Designing a minibinder against the repressor YtrA

The chemical problem at this site is to cover oily side chains that lie among charged ones. The target is the HTH-type transcriptional repressor YtrA from Lentisphaerota, or possibly one domain of it, and its helices present leucine, isoleucine and phenylalanine beside arginine and glutamate. A partner must pay for any water it strips from those charges.

Target sequence: MKVDPASNIPLYQQIADGIRAEILSGRRREGEQIPSVRELASALRINPNTVAKAYRMLQEEGVIESRPGGGNYIAKRDASAVRSERAARLDAEIISFLAQTDSCGIPRTDVLKRLMEIIDNRKDS

Starting design, an 80-residue minibinder with three helices: NPLTASEILALFSEEERSAAFEDFFDENGERFFESLAEARREAAQVGSPDERVEILLEAWGDFLSGFIDRLERIAEERAQ

Predicted complex (target, then binder):
């Protein structure tokens, strides 16, 4: 995982996103122990409070969990929750795309027509 | 004669299209989100809003073309 302090995205968000990406790609599995706040902060050379904030976000979302004896672990995630998160993310992408086509004055019926043309033209390539 | 996207969609009920899309999205959604992020980085490098929309249209078109291809394969399997 890498973080970019010069990015417009807050460091704690970058850390949380990085852990989510590792889980979704299969690089980190359910039940796997993740580094402590201090270990990760040392590895990334950042303030431990930033890592702690990211871990609290992930805990509140059910992505990771604390266990007796200490440590944080990748939580077992409900398939319904994963599908809901993906659906919400897709909705946000649709809204963002349509806002951009609206700002260019492209009617939504024309957006659909252009998408269908792209699909049909790729069949000929 | 290859079928158009509209013709392929018409081979399926709304329920069938929805179920196939959920399966397709389960398999391909993260790759699509990655391609959309790449498209946004490319779009950020051009000055024209029209060019930005064209880059995004290509990413959306690629994703939807994959879904249409999946429906076509299902239809071919049914014809056996």
């Amino acid at each position: 995982m890498k973080v970019d302090p010069a990015s417009n995205i807050p460091l704690y968000q970058q850390i949380a996103d990085g852990i989510r990406a590792e889980i979704l790609s299969g690089r980190r599995r359910e039940g796997e122990q993740i580094p402590s706040v201090r270990e990760l902060a040392s590895a990334l050379r950042i303030n431990p409070n930033t890592v702690a904030k990211a871990y609290r976000m992930l805990q509140e979302e059910g992505v990771i969990e604390s266990r007796p004896g200490g440590g944080n672990y990748i939580a077992k995630r409900d398939a319904s929750a994963v599908r809901s998160e993906r659906a919400a993310r897709l909705d946000a992408e649709i809204i963002s795309f349509l806002a951009q086509t609206d700002s260019c004055g492209i009617p939504r019926t024309d957006v659909l027509k252009r998408l269908m043309e792209i699909i049909d033209n790729r069949k000929d390539s | 004669n290859p079928l158009t996207a509209s013709e392929i969609l018409a081979l399926f009920s709304e329920e069938e299209r929805s179920a196939a899309f959920e399966d397709f999205f389960d398999e391909n959604g993260e790759r699509f989100f990655e391609s959309l992020a790449e498209a946004r980085r490319e779009a950020a490098q051009v000055g024209s809003p029209d060019e930005r929309v064209e880059i995004l249209l290509e990413a959306w078109g690629d994703f939807l073309s994959g879904f249409i291809d999946r429906l076509e394969r299902i239809a071919e399997e049914r014809a056996q």

All structures here, and all verdicts on whether a change helps, harms or preserves binding, come from computation rather than measurement. Each round is compared with the parent sequence, the best design so far, and its swaps are kept only if it does better. Several swaps arrive together, so explanations are inferences. Swaps are always in the binder, and residues numbered above 80 always belong to the target.

Round 1 changes aspartate 26 to glutamine, glutamate 30 to arginine, arginine 40 to glycine and leucine 56 to glutamate. Predicted affinity falls. Three swaps in helix 2 erase salt bridges, from positions 26, 30 and 40 to Arg86, Arg89 and Glu93 respectively, although Gln26 forms a backbone hydrogen bond with Arg86. In helix 3, Glu56 sets a charge against the ring of Phe97, probably a poor substitute for leucine.

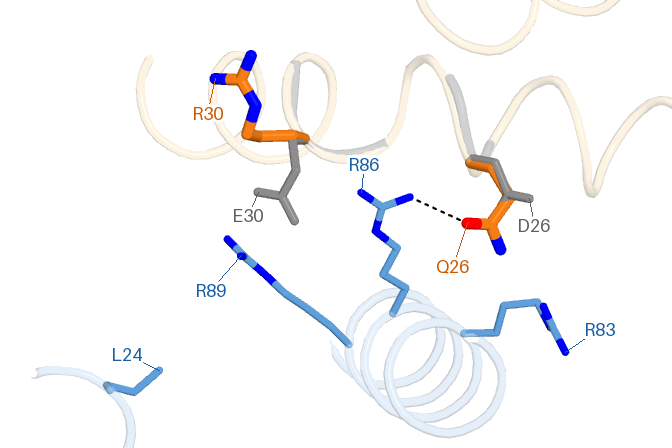
Aspartate 26 to glutamine and glutamate 30 to arginine near Arg83, Arg86 and Arg89, with old side chains gray, new ones orange and target residues blue. Throughout, dashed lines are the polar contacts of just the one model drawn; the description keeps to bonds found in a majority of the models.

Round 2 takes arginine 17 to leucine, serine 18 to glutamate, leucine 56 to glycine and leucine 57 to alanine. The result is a much poorer predicted binder. Positions 17 and 18 make no lasting contact either way. Both leucines lie against Phe97, and Leu57 also meets Arg114 and Leu115. Their small replacements only graze the target, which suggests that this patch needs nonpolar bulk.

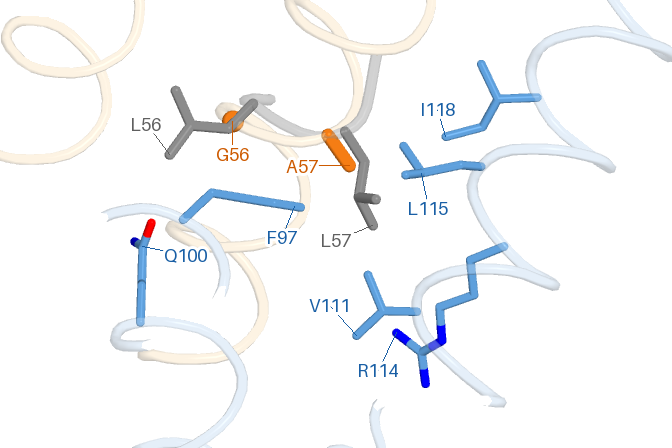
Leucine 57 to alanine and leucine 56 to glycine beside Phe97, Arg114 and Leu115.

Round 3 swaps glutamate 34 to serine, valine 53 to isoleucine, aspartate 62 to glutamate and isoleucine 68 to leucine. These are predicted to impair binding. Ile53 keeps valine's contacts with Thr101, Cys104 and Ile106, Leu68 stays on Ile119, and position 34 remains uninvolved. The clearest loss is the salt bridge from Asp62 to Arg122, which the longer glutamate does not reproduce.

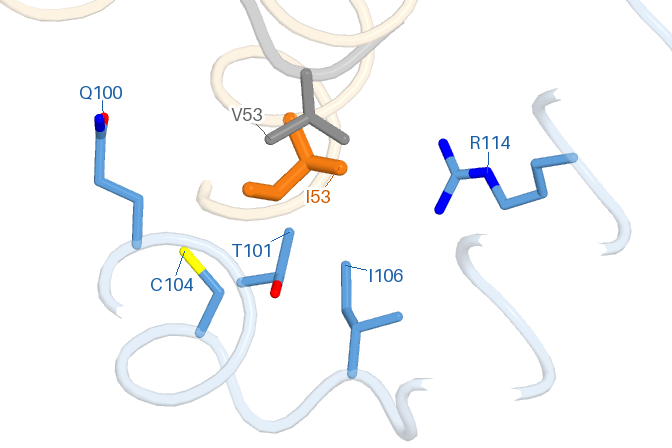
Valine 53 to isoleucine near Thr101, Cys104 and Ile106.

In round 4 the swaps are leucine 9 to isoleucine, phenylalanine 33 to arginine, valine 53 to alanine and isoleucine 68 to valine. Predicted affinity falls sharply, and no reliable complex emerges. In the parent, Phe33 rests on Arg89, Leu90 and Glu93. An arginine there could repel Arg89, while Ala53 would fill less space, but the new contacts are unknown.

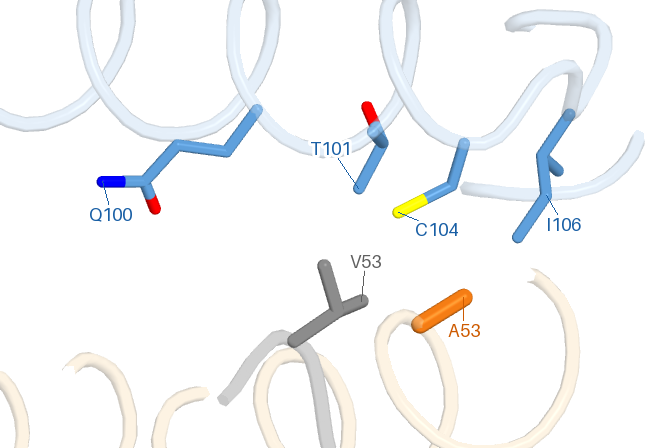
Valine 53 to alanine near Thr101, Cys104 and Ile106.

Round 5 brings alanine 5 to arginine, aspartate 26 to glutamate, leucine 57 to alanine and leucine 64 to isoleucine. The variant is far inferior by the score, and its placement is uncertain. Ala5, in helix 1, sits against Met116 and Ile119 with a backbone hydrogen bond to Asp120, so arginine may crowd it. Position 57 again loses bulk, and branching at 64 may disturb the fit to Leu115 and Ile119.

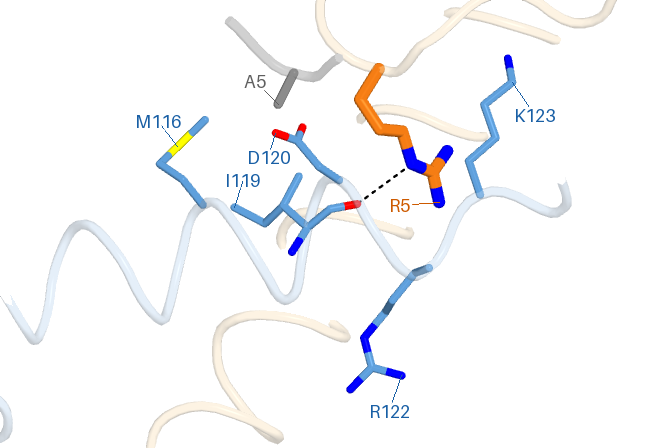
Alanine 5 to arginine beside Met116, Ile119 and Asp120.

Round 6 changes aspartate 26 to glutamate, phenylalanine 33 to tyrosine, aspartate 50 to glutamate and glutamate 58 to aspartate. This is a poorer predicted binder. Tyr33 keeps Arg89 and Glu93 but leaves Leu90, and Glu50 loses a faint touch on Cys104. Salt bridges vanish from position 26 to Arg86 and from both 58 and the unchanged Asp62 to Arg122. Preserving charge need not preserve pairing.

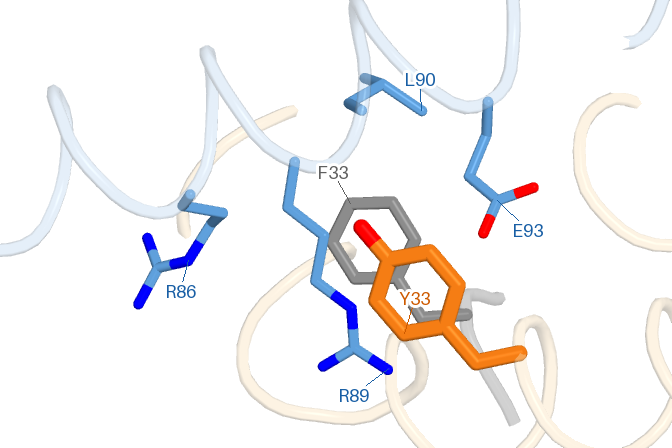
Phenylalanine 33 to tyrosine beside Arg89, Leu90 and Glu93.

Round 7 combines phenylalanine 21 to tyrosine, aspartate 26 to glutamine, phenylalanine 33 to glycine and leucine 56 to glutamate. Predicted affinity drops steeply, with no dependable binding arrangement. Both phenylalanines cover Leu90 in the parent. Making one more polar and removing the other probably weakens that cover, and glycine may also loosen helix 2.

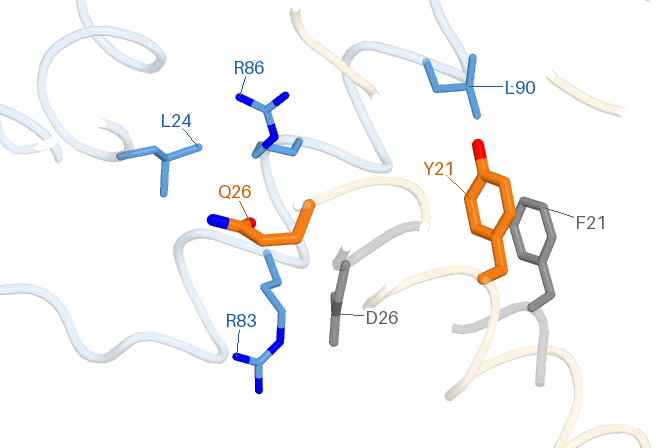
Aspartate 26 to glutamine and phenylalanine 21 to tyrosine near Arg86 and Leu90.

Round 8 takes leucine 36 to alanine, valine 53 to serine, leucine 57 to tyrosine and leucine 64 to phenylalanine. Together they are predicted to impair binding severely. Tyr57 reaches further than leucine, adding Thr101, Ile106, Val111 and Ile118. However, Ala36 withdraws from Glu93, Ser53 retains only Cys104, Phe64 leaves Leu115, and the binder's Trp60 loses Leu90. These losses may outweigh anything the tyrosine offers.

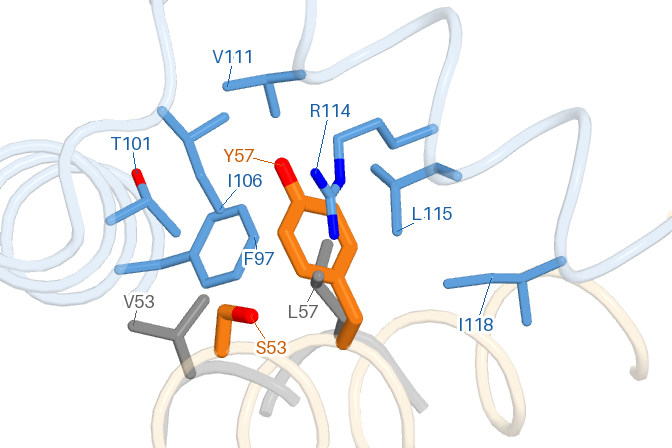
Leucine 57 to tyrosine and valine 53 to serine among Phe97, Thr101, Ile106 and Leu115.

Round 9 swaps phenylalanine 32 to glutamine, leucine 36 to lysine, tryptophan 60 to alanine and leucine 64 to isoleucine. The design is a far poorer predicted binder and cannot be placed with confidence. The parent's Trp60, in helix 3, spans Leu90, Glu93, Ile94 and Phe97. Alanine would leave a large hollow there, a plausible cause, though not an isolated one.

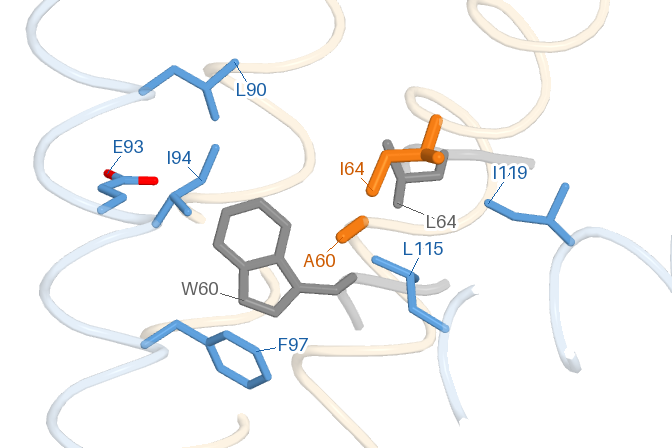
Tryptophan 60 to alanine and leucine 64 to isoleucine facing Leu90, Ile94, Phe97, Leu115 and Ile119.

Round 10 changes aspartate 26 to glutamine, glutamate 30 to leucine, leucine 57 to tryptophan and tryptophan 60 to tyrosine. Predicted affinity falls. Trp57 adds Ile106, Val111 and Ile118, but Tyr60 gives up Leu90 and Ile94, keeping Phe97 and hydrogen bonding to the backbone of Glu93. The salt bridges from 26 and 30 also go, so lost packing and lost charge are both suspects.

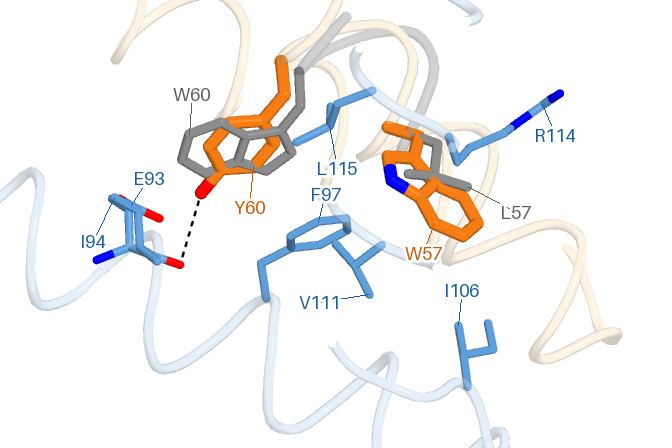
Leucine 57 to tryptophan and tryptophan 60 to tyrosine around Glu93, Ile94, Phe97 and Leu115.

Round 11 introduces phenylalanine 25 to tryptophan, glutamate 30 to methionine, phenylalanine 32 to tyrosine and leucine 64 to threonine. It is much inferior by the score. The binder shifts on the target: Trp25 and the unchanged Phe33 both leave Leu90, Met30 and Tyr32 find no stable partner, and Thr64 loses Leu115. Uncovering these two target leucines is a likely cost.

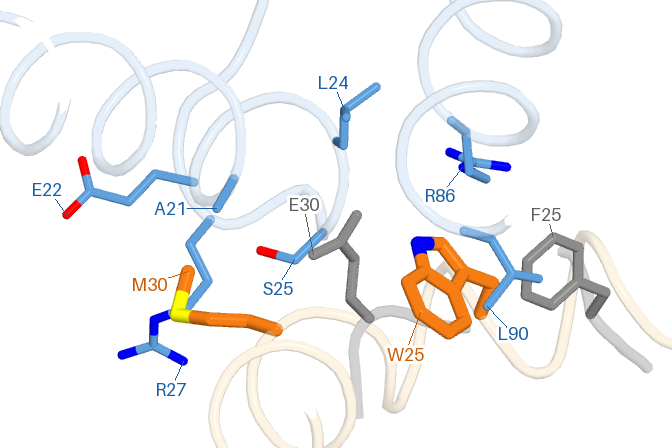
Glutamate 30 to methionine and phenylalanine 25 to tryptophan near the target's Leu24, Arg86 and Leu90.

Round 12 takes leucine 56 to isoleucine, glutamate 58 to isoleucine, glycine 61 to tryptophan and aspartate 69 to tryptophan. Predicted affinity falls greatly, and the complex is unresolved. The parent's Gly61 faces Leu115, Ile118, Ile119 and Arg122, so a large ring there may wedge the helices apart. Ile58 also cannot keep the salt bridge to Arg122.

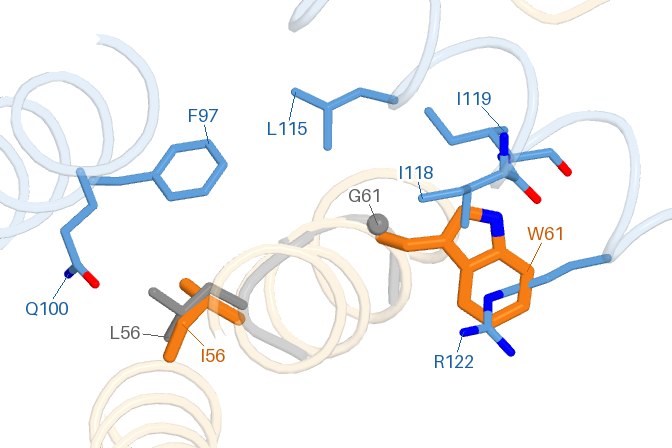
Glycine 61 to tryptophan and leucine 56 to isoleucine, laid onto the parent's pose near Phe97, Leu115, Ile118 and Ile119.

Round 13 swaps serine 6 to isoleucine, glutamate 30 to asparagine, phenylalanine 32 to tyrosine and aspartate 50 to arginine. Predicted affinity is essentially unchanged, so the parent stays. Ile6 settles on Met116. Asn30 gives up the Arg89 salt bridge but hydrogen bonds to the backbone of the target's Leu24. Positions 32 and 50 contribute little contact either way, suggesting a tolerant rim.

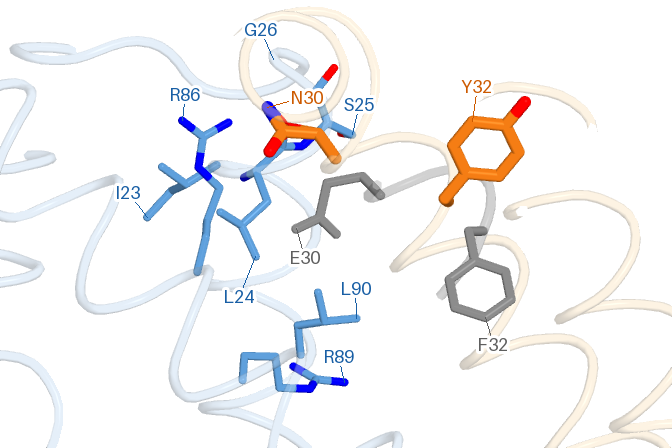
Glutamate 30 to asparagine and phenylalanine 32 to tyrosine near the target's Leu24, Ser25, Arg89 and Leu90.

Round 14 changes aspartate 26 to glutamate, glutamate 30 to aspartate, valine 53 to isoleucine and isoleucine 68 to valine. Predicted affinity rises, and all four enter the parent sequence. Asp30 leaves Arg89 and takes over the salt bridge to Arg86, which Glu26 now only brushes. Ile53 adds Gln100, and Val68 stays on Ile119. Every swap but Asp30 has appeared in a losing round, so the benefit may lie in that acid or in the combination.

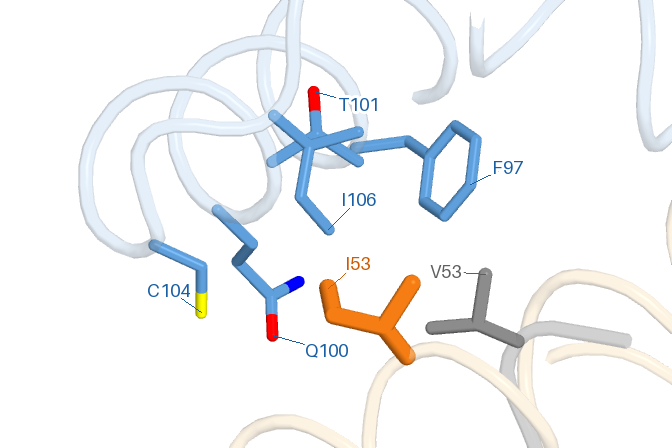
Valine 53 to isoleucine beside Gln100, Thr101, Cys104 and Ile106.

Round 15 takes glutamate 26 to leucine, phenylalanine 33 to isoleucine, leucine 64 to proline and valine 68 to proline. These are predicted to impair binding greatly, leaving no credible complex. Proline lacks the backbone hydrogen a helix needs, so two of them probably distort helix 3 where it meets Leu115 and Ile119. The ring over Leu90 at position 33 is gone too.

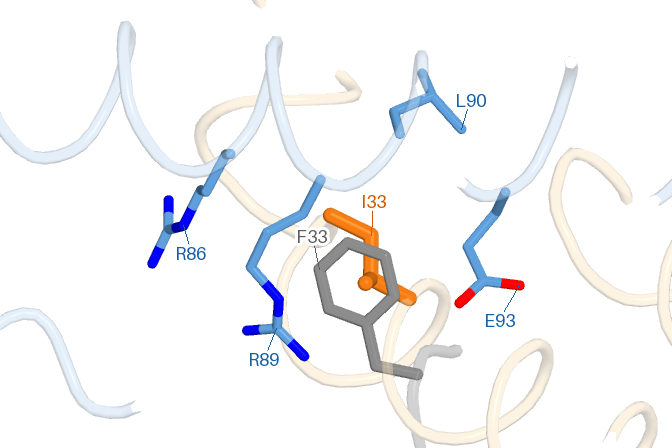
Phenylalanine 33 to isoleucine near Arg89, Leu90 and Glu93.

Round 16 brings glutamate 26 to tyrosine, phenylalanine 32 to arginine, glutamate 54 to tryptophan and aspartate 69 to serine. The variant is inferior by the score. Tyr26 lies against Arg83 and Arg86, while Arg32 and Ser69 stay clear of the target. Trp54 forfeits the current parent's salt bridge to Arg114, and the binder's Leu36 leaves Glu93. These losses may outweigh new salt bridges elsewhere.

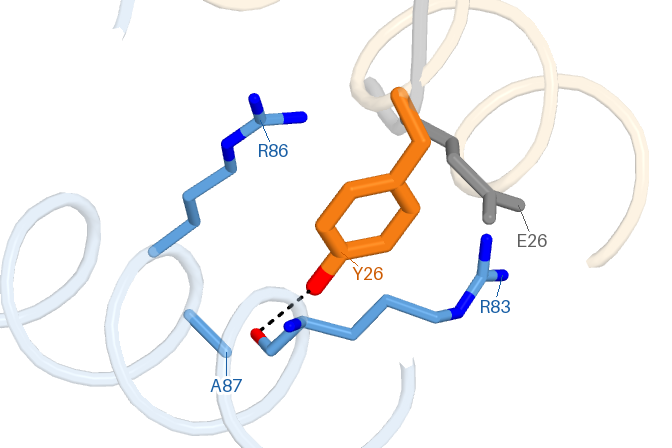
Glutamate 26 to tyrosine near Arg83 and Arg86, with the old binder laid onto the new pose.

Round 17 swaps serine 6 to arginine, phenylalanine 25 to leucine, phenylalanine 32 to leucine and phenylalanine 67 to tryptophan. Predicted affinity holds steady, and the swaps are not kept. Arg6 rests on Met116, Leu32 skims Leu90, and Trp67 stays off the target. Leu25 loses Arg86 but still covers Leu90, unlike the earlier tryptophan, so nonpolar fit may matter more here than aromaticity.

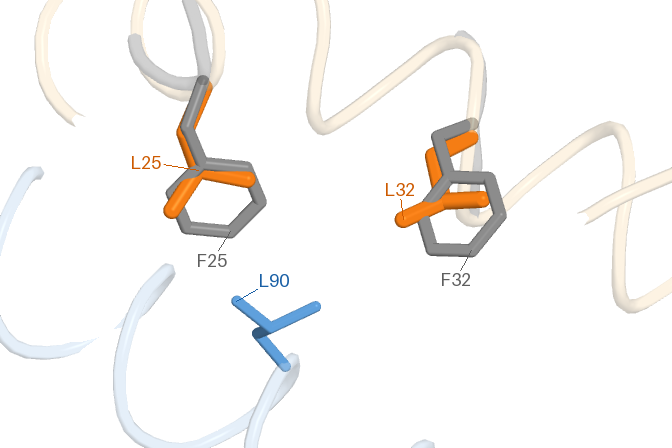
Phenylalanines 25 and 32 to leucine beside Leu90, with the old binder laid onto the new pose.

Round 18 changes serine 18 to alanine, alanine 37 to aspartate, leucine 57 to tyrosine and glutamate 58 to asparagine. This is a better predicted binder, and it becomes the parent sequence. Asp37, in helix 2, forms a new salt bridge with Arg89, though it sits near the like-charged Glu93. Tyr57 keeps leucine's partners and adds Val111 and Ile118, this time with nonpolar bulk retained at 36 and 53 and leucine at 64. Ala18 makes no contact and Asn58 very little, so Asp37 and Tyr57 are the likeliest contributors.

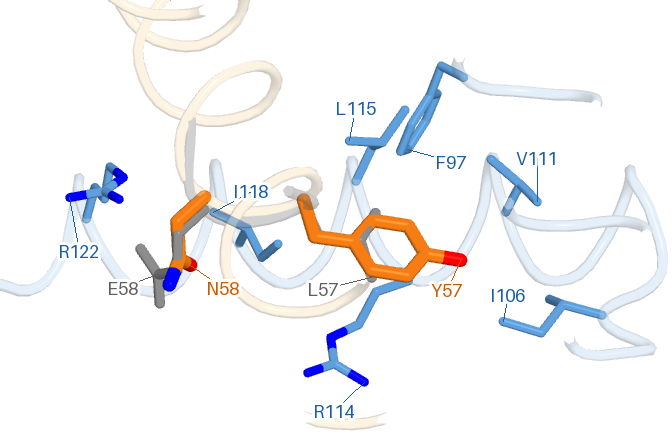
Leucine 57 to tyrosine and glutamate 58 to asparagine among Phe97, Val111, Leu115, Ile118 and Arg122.

The best design overall carries the swaps of rounds 14 and 18. It is superior to the start by the score, and its interface is predicted with confidence.

Final sequence: NPLTASEILALFSEEERAAAFEDFFEENGDRFFESLDEARREAAQVGSPDERIEILYNAWGDFLSGFVDRLERIAEERAQ

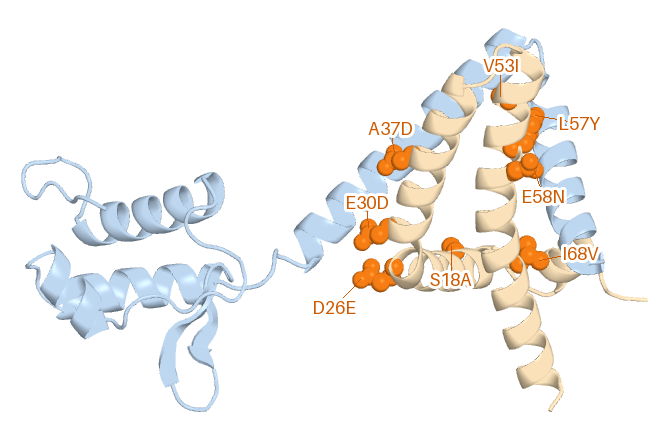
The final complex, with the target pale blue, the binder pale orange and side chains that differ from the start as orange spheres.

The predictions favor a well-filled nonpolar center. On the binder, that means Trp60 across Leu90, Ile94 and Phe97, Phe21 and Phe33 on Leu90 with phenylalanine or leucine at 25, Leu56 on Phe97, and Leu64 on Leu115 and Ile119. Tyrosine suits position 57 when its neighbors keep their packing, including a branched nonpolar residue at 53. Around this center they favor acids at 26, 30, 37, 54, 62 and 72, matched in length to reach Arg83, Arg86, Arg89, Arg114, Arg122 and Lys123, with Arg40 opposite Glu93. Positions 6 and 32 appear permissive. The changes to avoid, each seen only alongside others, are shrinking or charging the central side chains, adding bulk at Ala5 or Gly61, and putting proline into helix 3.